Editing a nanobody against a cold-shock domain protein

The target is a cold-shock domain (CSD) protein from Chloroflexota, or possibly one domain of it: MNYRDEYHVCEQCGKKFVFRVEEQRTQAELGFEVNTPSRCPKCRQQSEPEPGLRPGIVKFYDQSKGFGFIIEQSGAEVFFHRTGITGDVDAVTQEHAEVWYELEMTDRGPQAINVMSRV

The starting binder is a nanobody: EVQLVESGGGLVQPGGSLRLSCAASGSLGSIIYEAWYRQAPGKGRELVAGIFMNGYAEYADSVKGRFTISRDNAKNTLYLQMNSLRPEDTAVYYCAFDIYDARDGRVYEYWGQGTLVTVSS

The two are predicted to dock like this:
Amino acid sequence: MNYRDEYHVCEQCGKKFVFRVEEQRTQAELGFEVNTPSRCPKCRQQSEPEPGLRPGIVKFYDQSKGFGFIIEQSGAEVFFHRTGITGDVDAVTQEHAEVWYELEMTDRGPQAINVMSRV
Amino acid sequence: EVQLVESGGGLVQPGGSLRLSCAASGSLGSIIYEAWYRQAPGKGRELVAGIFMNGYAEYADSVKGRFTISRDNAKNTLYLQMNSLRPEDTAVYYCAFDIYDARDGRVYEYWGQGTLVTVSS
Repeated sequence: MNYRDEYHVCEQCGKKFVFRVEEQRTQAELGFEVNTPSRCPKCRQQSEPEPGLRPGIVKFYDQSKGFGFIIEQSGAEVFFHRTGITGDVDAVTQEHAEVWYELEMTDRGPQAINVMSRV
Repeated sequence: EVQLVESGGGLVQPGGSLRLSCAASGSLGSIIYEAWYRQAPGKGRELVAGIFMNGYAEYADSVKGRFTISRDNAKNTLYLQMNSLRPEDTAVYYCAFDIYDARDGRVYEYWGQGTLVTVSS
């Protein structure tokens, strides 16, 4: 696929930002649809993340302690705990599971909540 | 490298209180789980209390309502407030941190050297 840098306006701060080829390629390589982010990278790192469901892929889940990490569309990784899973636990705790999730801030950074199967 | 140092142990009478501290130093990545374990003489090591990155805390049934786990992120210090102590709480108490290193995708477990708590008349 031939991707190009895309120039967009952040819905939160109004500044222009670039949706880099590297991020687009990462989304595609991870199996996501390539979608323009609504906020610039700086605003996406704010303490109050944008609400709403996001697509992700479970990197791994530790059955004994009940936590795992989700690969975000950006390629970054976010922690989730078993208490944040909704619906079919077995479906979302598999390595490479395709999930929906929301972000919530904690005193240690963001976590994924409302983690549920996309399929 | 991560180092954990426990303090606050000692001799206390039944019904008394102690507060354990675990000071963490070194290259702290993503701390995902912080816990206190204890080991009485002749017994295996058991989980006493743990707290996850998201603040969810869990406790052994034998200490629920008496012990409280907490943390101070600014000081990189984990605490265990132990109230209404009983002789069966006598043990060496260890802190442990599970740390995720995103560079290699692995969870590493670090342990302190322990602090002795003796509950006796």

Every structure and binding effect described here is predicted by computation, and none is measured in a laboratory. Residues are numbered sequentially along each chain, not by an antibody scheme.

The site centres on the target's strands, which display Phe60, Phe67, Phe69 and Phe79 alongside Lys59, Glu77, His81, Thr106 and Gln111. Loops contribute Lys65, Asp107 and Arg108, and a helix adds Arg82 and Thr83. The nanobody meets this mix of aromatic and polar groups with its three binding loops, CDR1, CDR2 and CDR3, and with framework residues Arg71 and Asn73. Each variant is made from the best design so far, called the parent sequence, and is compared with it.

The first variant changes binder Tyr33 to Glu in CDR1 and Tyr56 to Pro in CDR2. Tyr33 rests against target Lys65, and Tyr56 against target His81 and Thr83. Predicted binding is greatly reduced. The variant cannot be placed reliably on the target, so its contacts are unknown. Losing aromatic surface could be responsible, as could proline's restriction of the backbone, but the effects of the two edits cannot be separated.

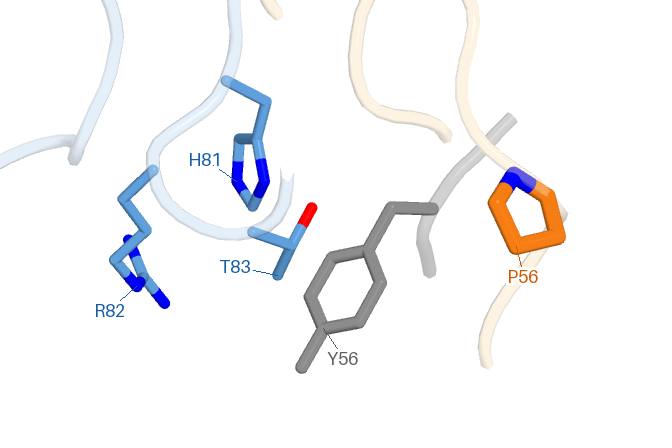
Binder Tyr56 to Pro beside target His81, Arg82 and Thr83, with the old side chain in gray, the new one in orange and target residues in blue. Here and below, any dashes link polar atoms that lie close in one sampled model; the text counts only contacts that most of the models share.

The next variant pairs Met53 to Arg with Asn54 to Asp in the binder's CDR2. Met53 lies against target Phe79, Arg108 and Gly109, while Asn54 touches target Phe79, His81 and Gln111 and hydrogen bonds to the last. The modelled interface deteriorates sharply, leaving no trustworthy bound arrangement. An arginine may be repelled by target Arg108, and an aspartate lacks the amide that lets asparagine donate a hydrogen bond. Either edit, or both, could be at fault.

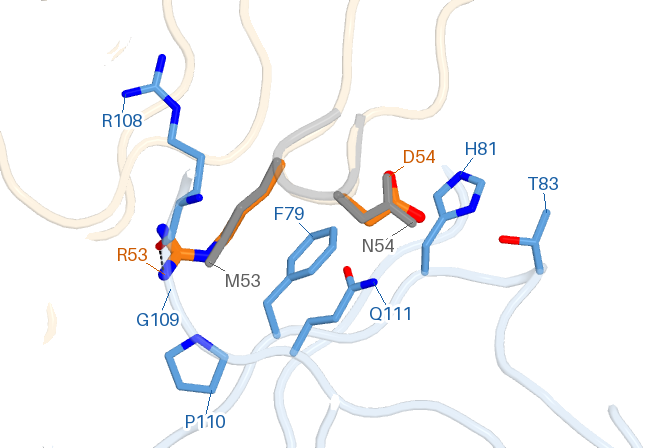
Binder Met53 to Arg and Asn54 to Asp, with target Phe79, His81, Thr83, Arg108 and Gln111 among the residues shown.

Binder Tyr56 to Arg, as a single edit, replaces the ring that sits against target His81 and Thr83. This variant underperforms in silico. The arginine reaches the same residues, so the contacts alone do not explain the loss. Perhaps a flat ring fits this surface better than a flexible, positive chain, particularly with target Arg82 nearby.

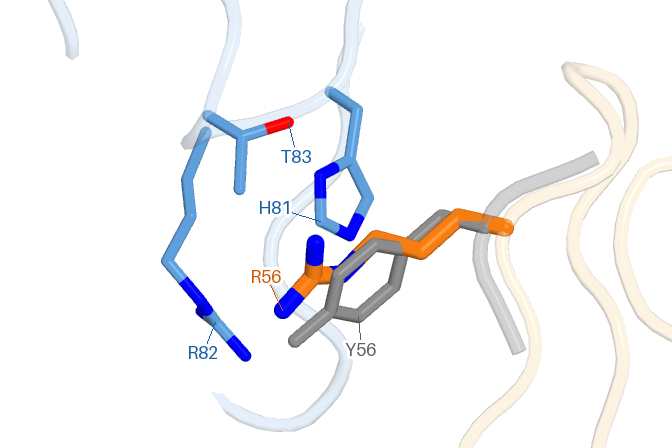
Binder Tyr56 to Arg, with target His81, Arg82 and Thr83.

In CDR3, Tyr100 to His alters a binder residue that hydrogen bonds to target Lys59 and Glu77 and leans on Phe60, Phe69 and Glu77. The edit is predicted to boost binding, and His100 enters the parent sequence. Histidine keeps the contact with Phe69 and the hydrogen bond to Glu77, but no longer reaches Lys59 or Phe60. The backbone of binder Gly105 now hydrogen bonds to Lys59, and binder Phe52 gains contact with target Phe67. The smaller ring probably lets the loops settle more favorably, a reminder that a residue can lose contacts while the design gains overall.

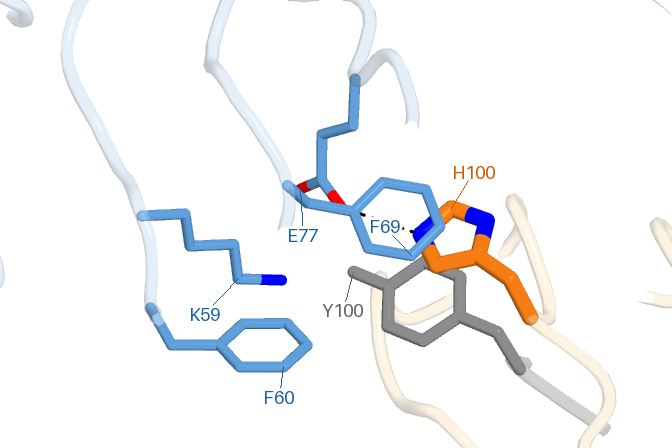
Binder Tyr100 to His, with target Lys59, Phe60, Phe69 and Glu77.

Binder Ile32 to Val and Asp101 to Asn come together. Ile32, in CDR1, sits on target Phe67, Phe69 and Phe79, whereas Asp101, in CDR3, has no lasting contact with the target. Predicted binding is essentially unchanged, and neither edit is kept. Valine touches the same phenylalanines, and Asn101 likewise finds no regular partner. The aromatic patch does not seem to need the extra carbon of isoleucine.

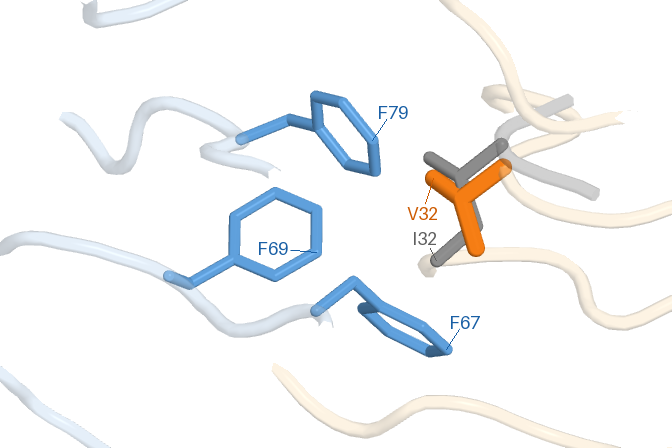
Binder Ile32 to Val, with target Phe67, Phe69 and Phe79.

Ile32 to Leu changes the shape, but not the size, of the binder side chain on those same target phenylalanines. This is predicted to diminish binding severely. Leucine still meets Phe67, Phe69 and Phe79, but binder Phe52 loses touch with target Phe79, and binder His100 no longer nestles against target Glu77. Leucine branches farther from the backbone than isoleucine or valine, and bulk there may prop the neighboring loops away from the surface.

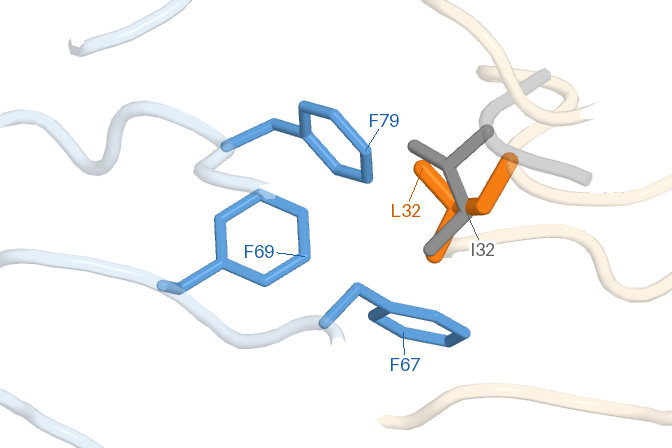
Binder Ile32 to Leu, with target Phe67, Phe69 and Phe79.

Binder Phe52 to Glu replaces a CDR2 ring that contacts target Lys65, Phe67, Phe79 and His81. The variant falls far behind the parent sequence in silico, and no dependable model of the complex emerges. Although glutamate could in principle pair with Lys65, it probably cannot make up for the lost ring or for the cost of burying a charge among aromatic side chains.

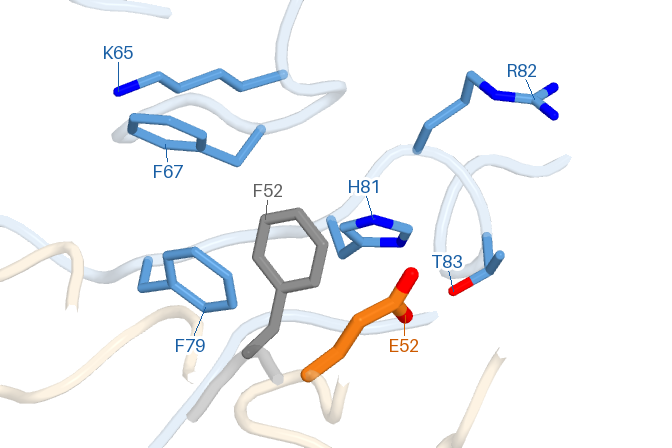
Binder Phe52 to Glu, with target Lys65, Phe67, Phe79, His81, Arg82 and Thr83.

Gly105 to Phe adds a side chain to the CDR3 residue whose backbone hydrogen bonds to target Lys59. Predicted binding is reduced. The hydrogen bond survives, and the new ring lies against target Glu77. A carboxylate is a poor partner for a nonpolar ring, and the loop may also depend on glycine's backbone freedom.

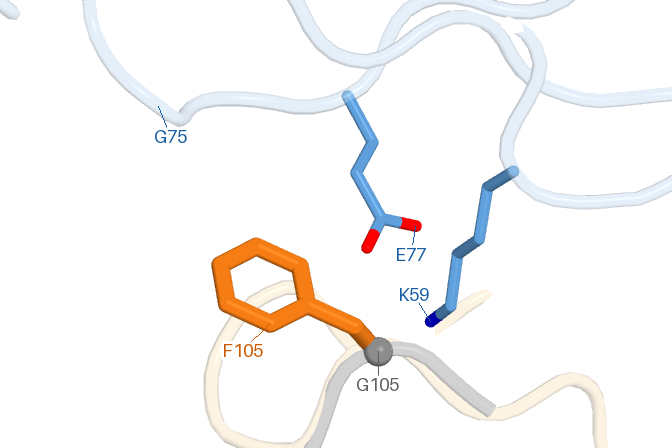
Binder Gly105 to Phe, with target Lys59, Gly75 and Glu77.

Nearby in CDR3, Val107 to Phe enlarges a binder residue that touches target Phe60 in the current parent sequence. The modelled interface deteriorates. The new ring spans target Phe60, Phe67 and Phe69, yet binder Asn54 loses its hold on target Gln111, hydrogen bond included. Extra bulk on one side of the site plausibly shifts the nanobody at the expense of the other side.

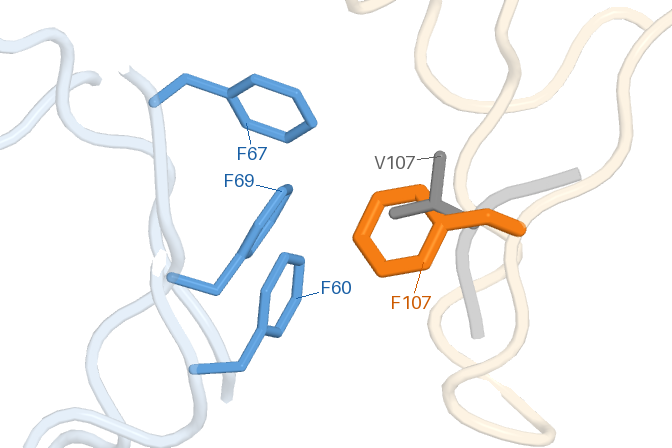
Binder Val107 to Phe, with target Phe60, Phe67 and Phe69.

Met53 to Leu returns to CDR2, where the binder's methionine contacts target Phe79, Arg108 and Gly109 and its backbone hydrogen bonds to target Thr106. Predicted binding is improved, and Leu53 joins His100 in the parent sequence. Leucine retains that hydrogen bond and fits against Phe79, Thr106 and Arg108, while binder Asn54 gains a hydrogen bond to target Thr83. A compact hydrophobic side chain may fill this space more neatly, with less flexibility to give up than methionine.

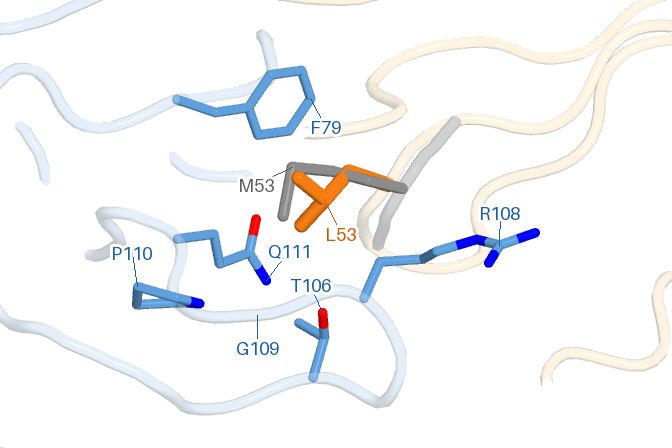
Binder Met53 to Leu, with target Phe79, Thr106, Arg108, Gly109, Pro110 and Gln111.

Leu53 to Trp then puts a much larger binder side chain where leucine meets target Phe79, Thr106 and Arg108. The variant underperforms by a wide margin in silico. Tryptophan touches Phe79, Arg108 and Gly109 and hydrogen bonds to the backbone of target Pro110, but the bond to Thr106 is gone. Despite some gains elsewhere, binder Asn54 loses target His81 and Thr83, and binder Asn73 loses its hydrogen bond to the backbone of target Asp107. The indole appears too large to fit without displacing its neighbors.

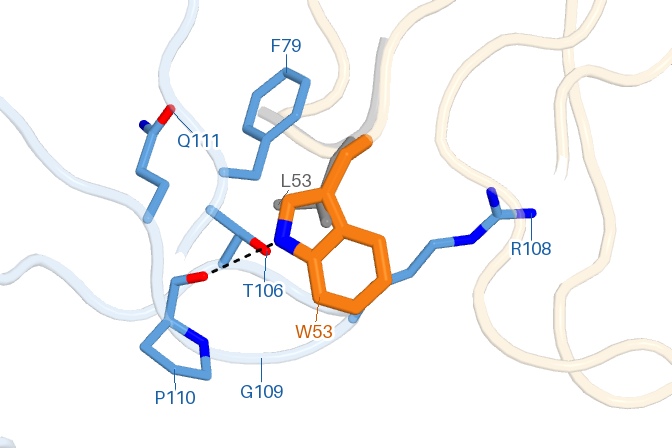
Binder Leu53 to Trp, with target Phe79, Thr106, Arg108, Gly109, Pro110 and Gln111.

Glu58 to Arg reverses a charge in the binder's CDR2. Glu58 forms a salt bridge with target Arg82 in the starting design, though it only grazes that residue in the parent sequence. The edit is predicted to diminish binding. Arg58 hydrogen bonds instead to the backbone of target Ser64, which probably does not compensate for losing a complementary charge near Arg82.

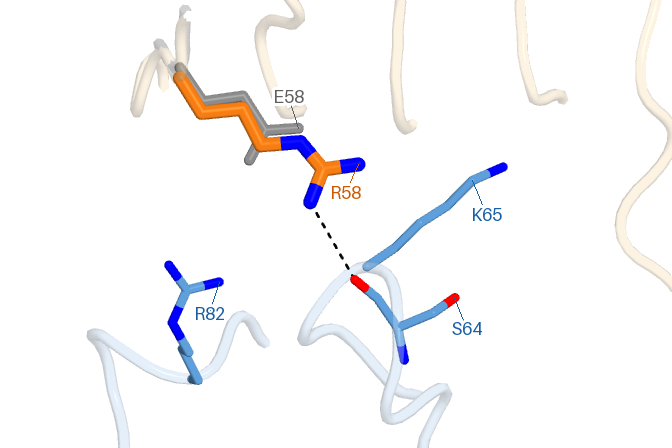
Binder Glu58 to Arg, with target Ser64, Lys65 and Arg82.

Binder Arg106 to Glu reverses a charge in CDR3, at a residue with no consistent partner on the target. Predicted binding stays about level, and the parent sequence is retained. Glu106 has no regular contact either, although binder Tyr56 picks up a hydrogen bond to target Arg82. Charge seems to matter little at this peripheral position.

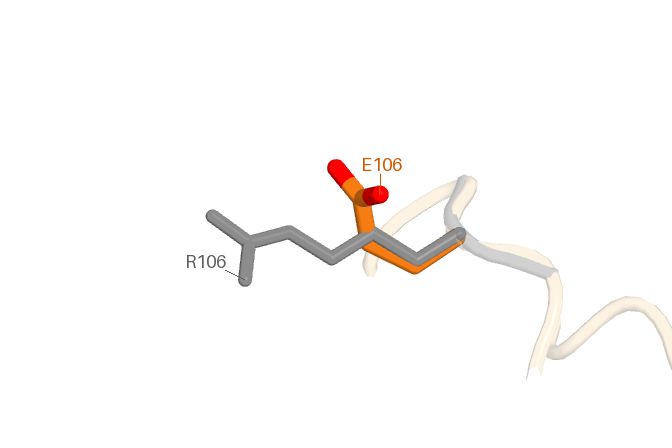
Binder Arg106 to Glu, with no target residue near enough to show.

Another variant combines binder Ile32 to Ala with that same Arg106 to Glu. Ile32 rests on target Phe67, Phe69 and Phe79, while Arg106 makes no persistent contact. The pair outperforms the parent sequence in silico, and both edits are carried forward. Alanine still touches the same phenylalanines, and Glu106 just brushes target Lys59. Binder Val107 gains contact with target Phe60 and Phe69, although the hydrogen bonds from binder Leu53 to target Thr106 and from binder Asn54 to target Thr83 are lost.

Because Arg106 to Glu is neutral alone, Ala32 is the likelier source of the gain, though the edits could cooperate. A small side chain may let the aromatic patch sit closer to the binder. That reading also fits the apparent tolerance of valine and the heavy cost of leucine, whose branch lies farther out.

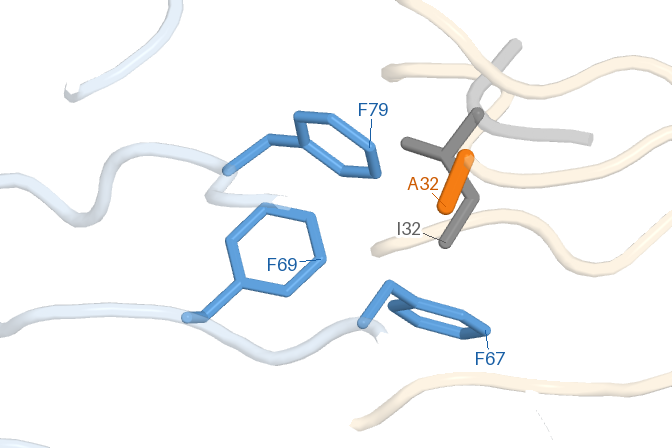
Binder Ile32 to Ala, with target Phe67, Phe69 and Phe79.

Arg103 to Ser shortens a CDR3 side chain that does not regularly reach the target. Predicted binding is about the same, and the edit is not adopted. Serine makes no lasting contact either, suggesting that this position contributes little to the interface.

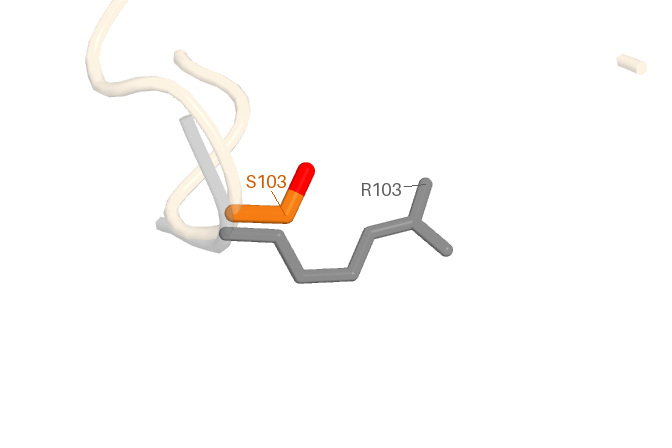
Binder Arg103 to Ser, with no target residue near enough to show.

Binder Glu109 to Arg changes a CDR3 residue that forms a salt bridge with target Lys65. Predicted binding drops steeply. Arg109 places a positive charge close to that lysine, and binder Tyr33 loses contact with it. The hydrogen bond from binder Asn54 to target Gln111 and the salt bridge from binder Glu58 to target Arg82 also disappear, although the bonds to target Thr106 and Thr83 return. Turning attraction into repulsion likely unsettles the interface well beyond the edited residue.

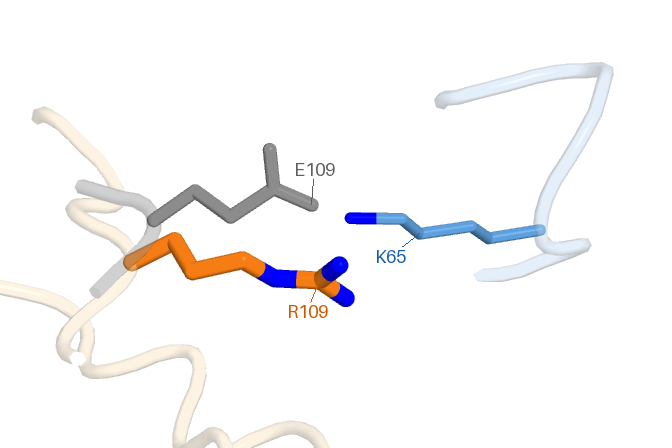
Binder Glu109 to Arg, with target Lys65.

The best design overall carries Ile32 to Ala, Met53 to Leu, Tyr100 to His and Arg106 to Glu. It far outperforms the starting nanobody in silico, and its interface is modelled with confidence.

Its sequence is: EVQLVESGGGLVQPGGSLRLSCAASGSLGSIAYEAWYRQAPGKGRELVAGIFLNGYAEYADSVKGRFTISRDNAKNTLYLQMNSLRPEDTAVYYCAFDIHDARDGEVYEYWGQGTLVTVSS

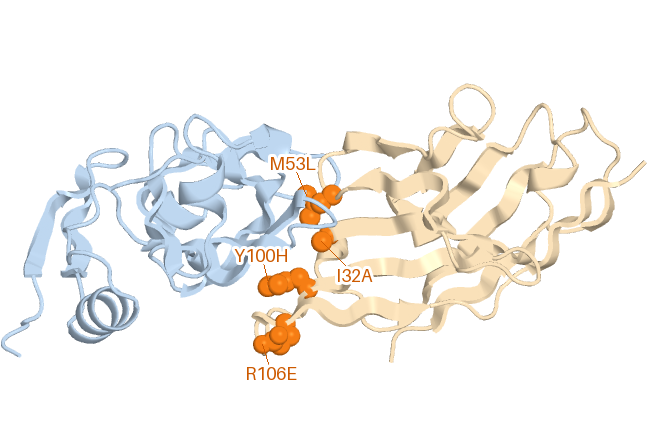
The whole final complex, with the target in pale blue, the binder in pale orange and the side chains that differ from the start as orange spheres.

Against this target, the predictions favor a binder that covers the phenylalanine patch without crowding it. That means a small side chain such as alanine at binder position 32, an aromatic ring at 52, a compact hydrophobic residue such as leucine at 53, and valine rather than phenylalanine at 107. Histidine at 100 suits target Phe69 and Glu77, glycine at 105 offers its backbone to target Lys59, and tyrosine at 56 suits target His81 and Thr83.

Around that core, the predictions favor complementary charges, especially binder Glu109 opposite target Lys65, and also binder Glu58 near target Arg82. The final model retains salt bridges from binder Glu34, Arg71 and Asp98 to target Arg108, Asp107 and Lys65 respectively, along with hydrogen bonds from binder Asn54 and Asn73, though no variant isolates their contributions. Binder positions 101, 103 and 106 appear tolerant of the edits tried. The changes to avoid are leucine at 32, large rings at 53, 105 or 107, an acid at 52, and positive charges at 56, 58 or 109.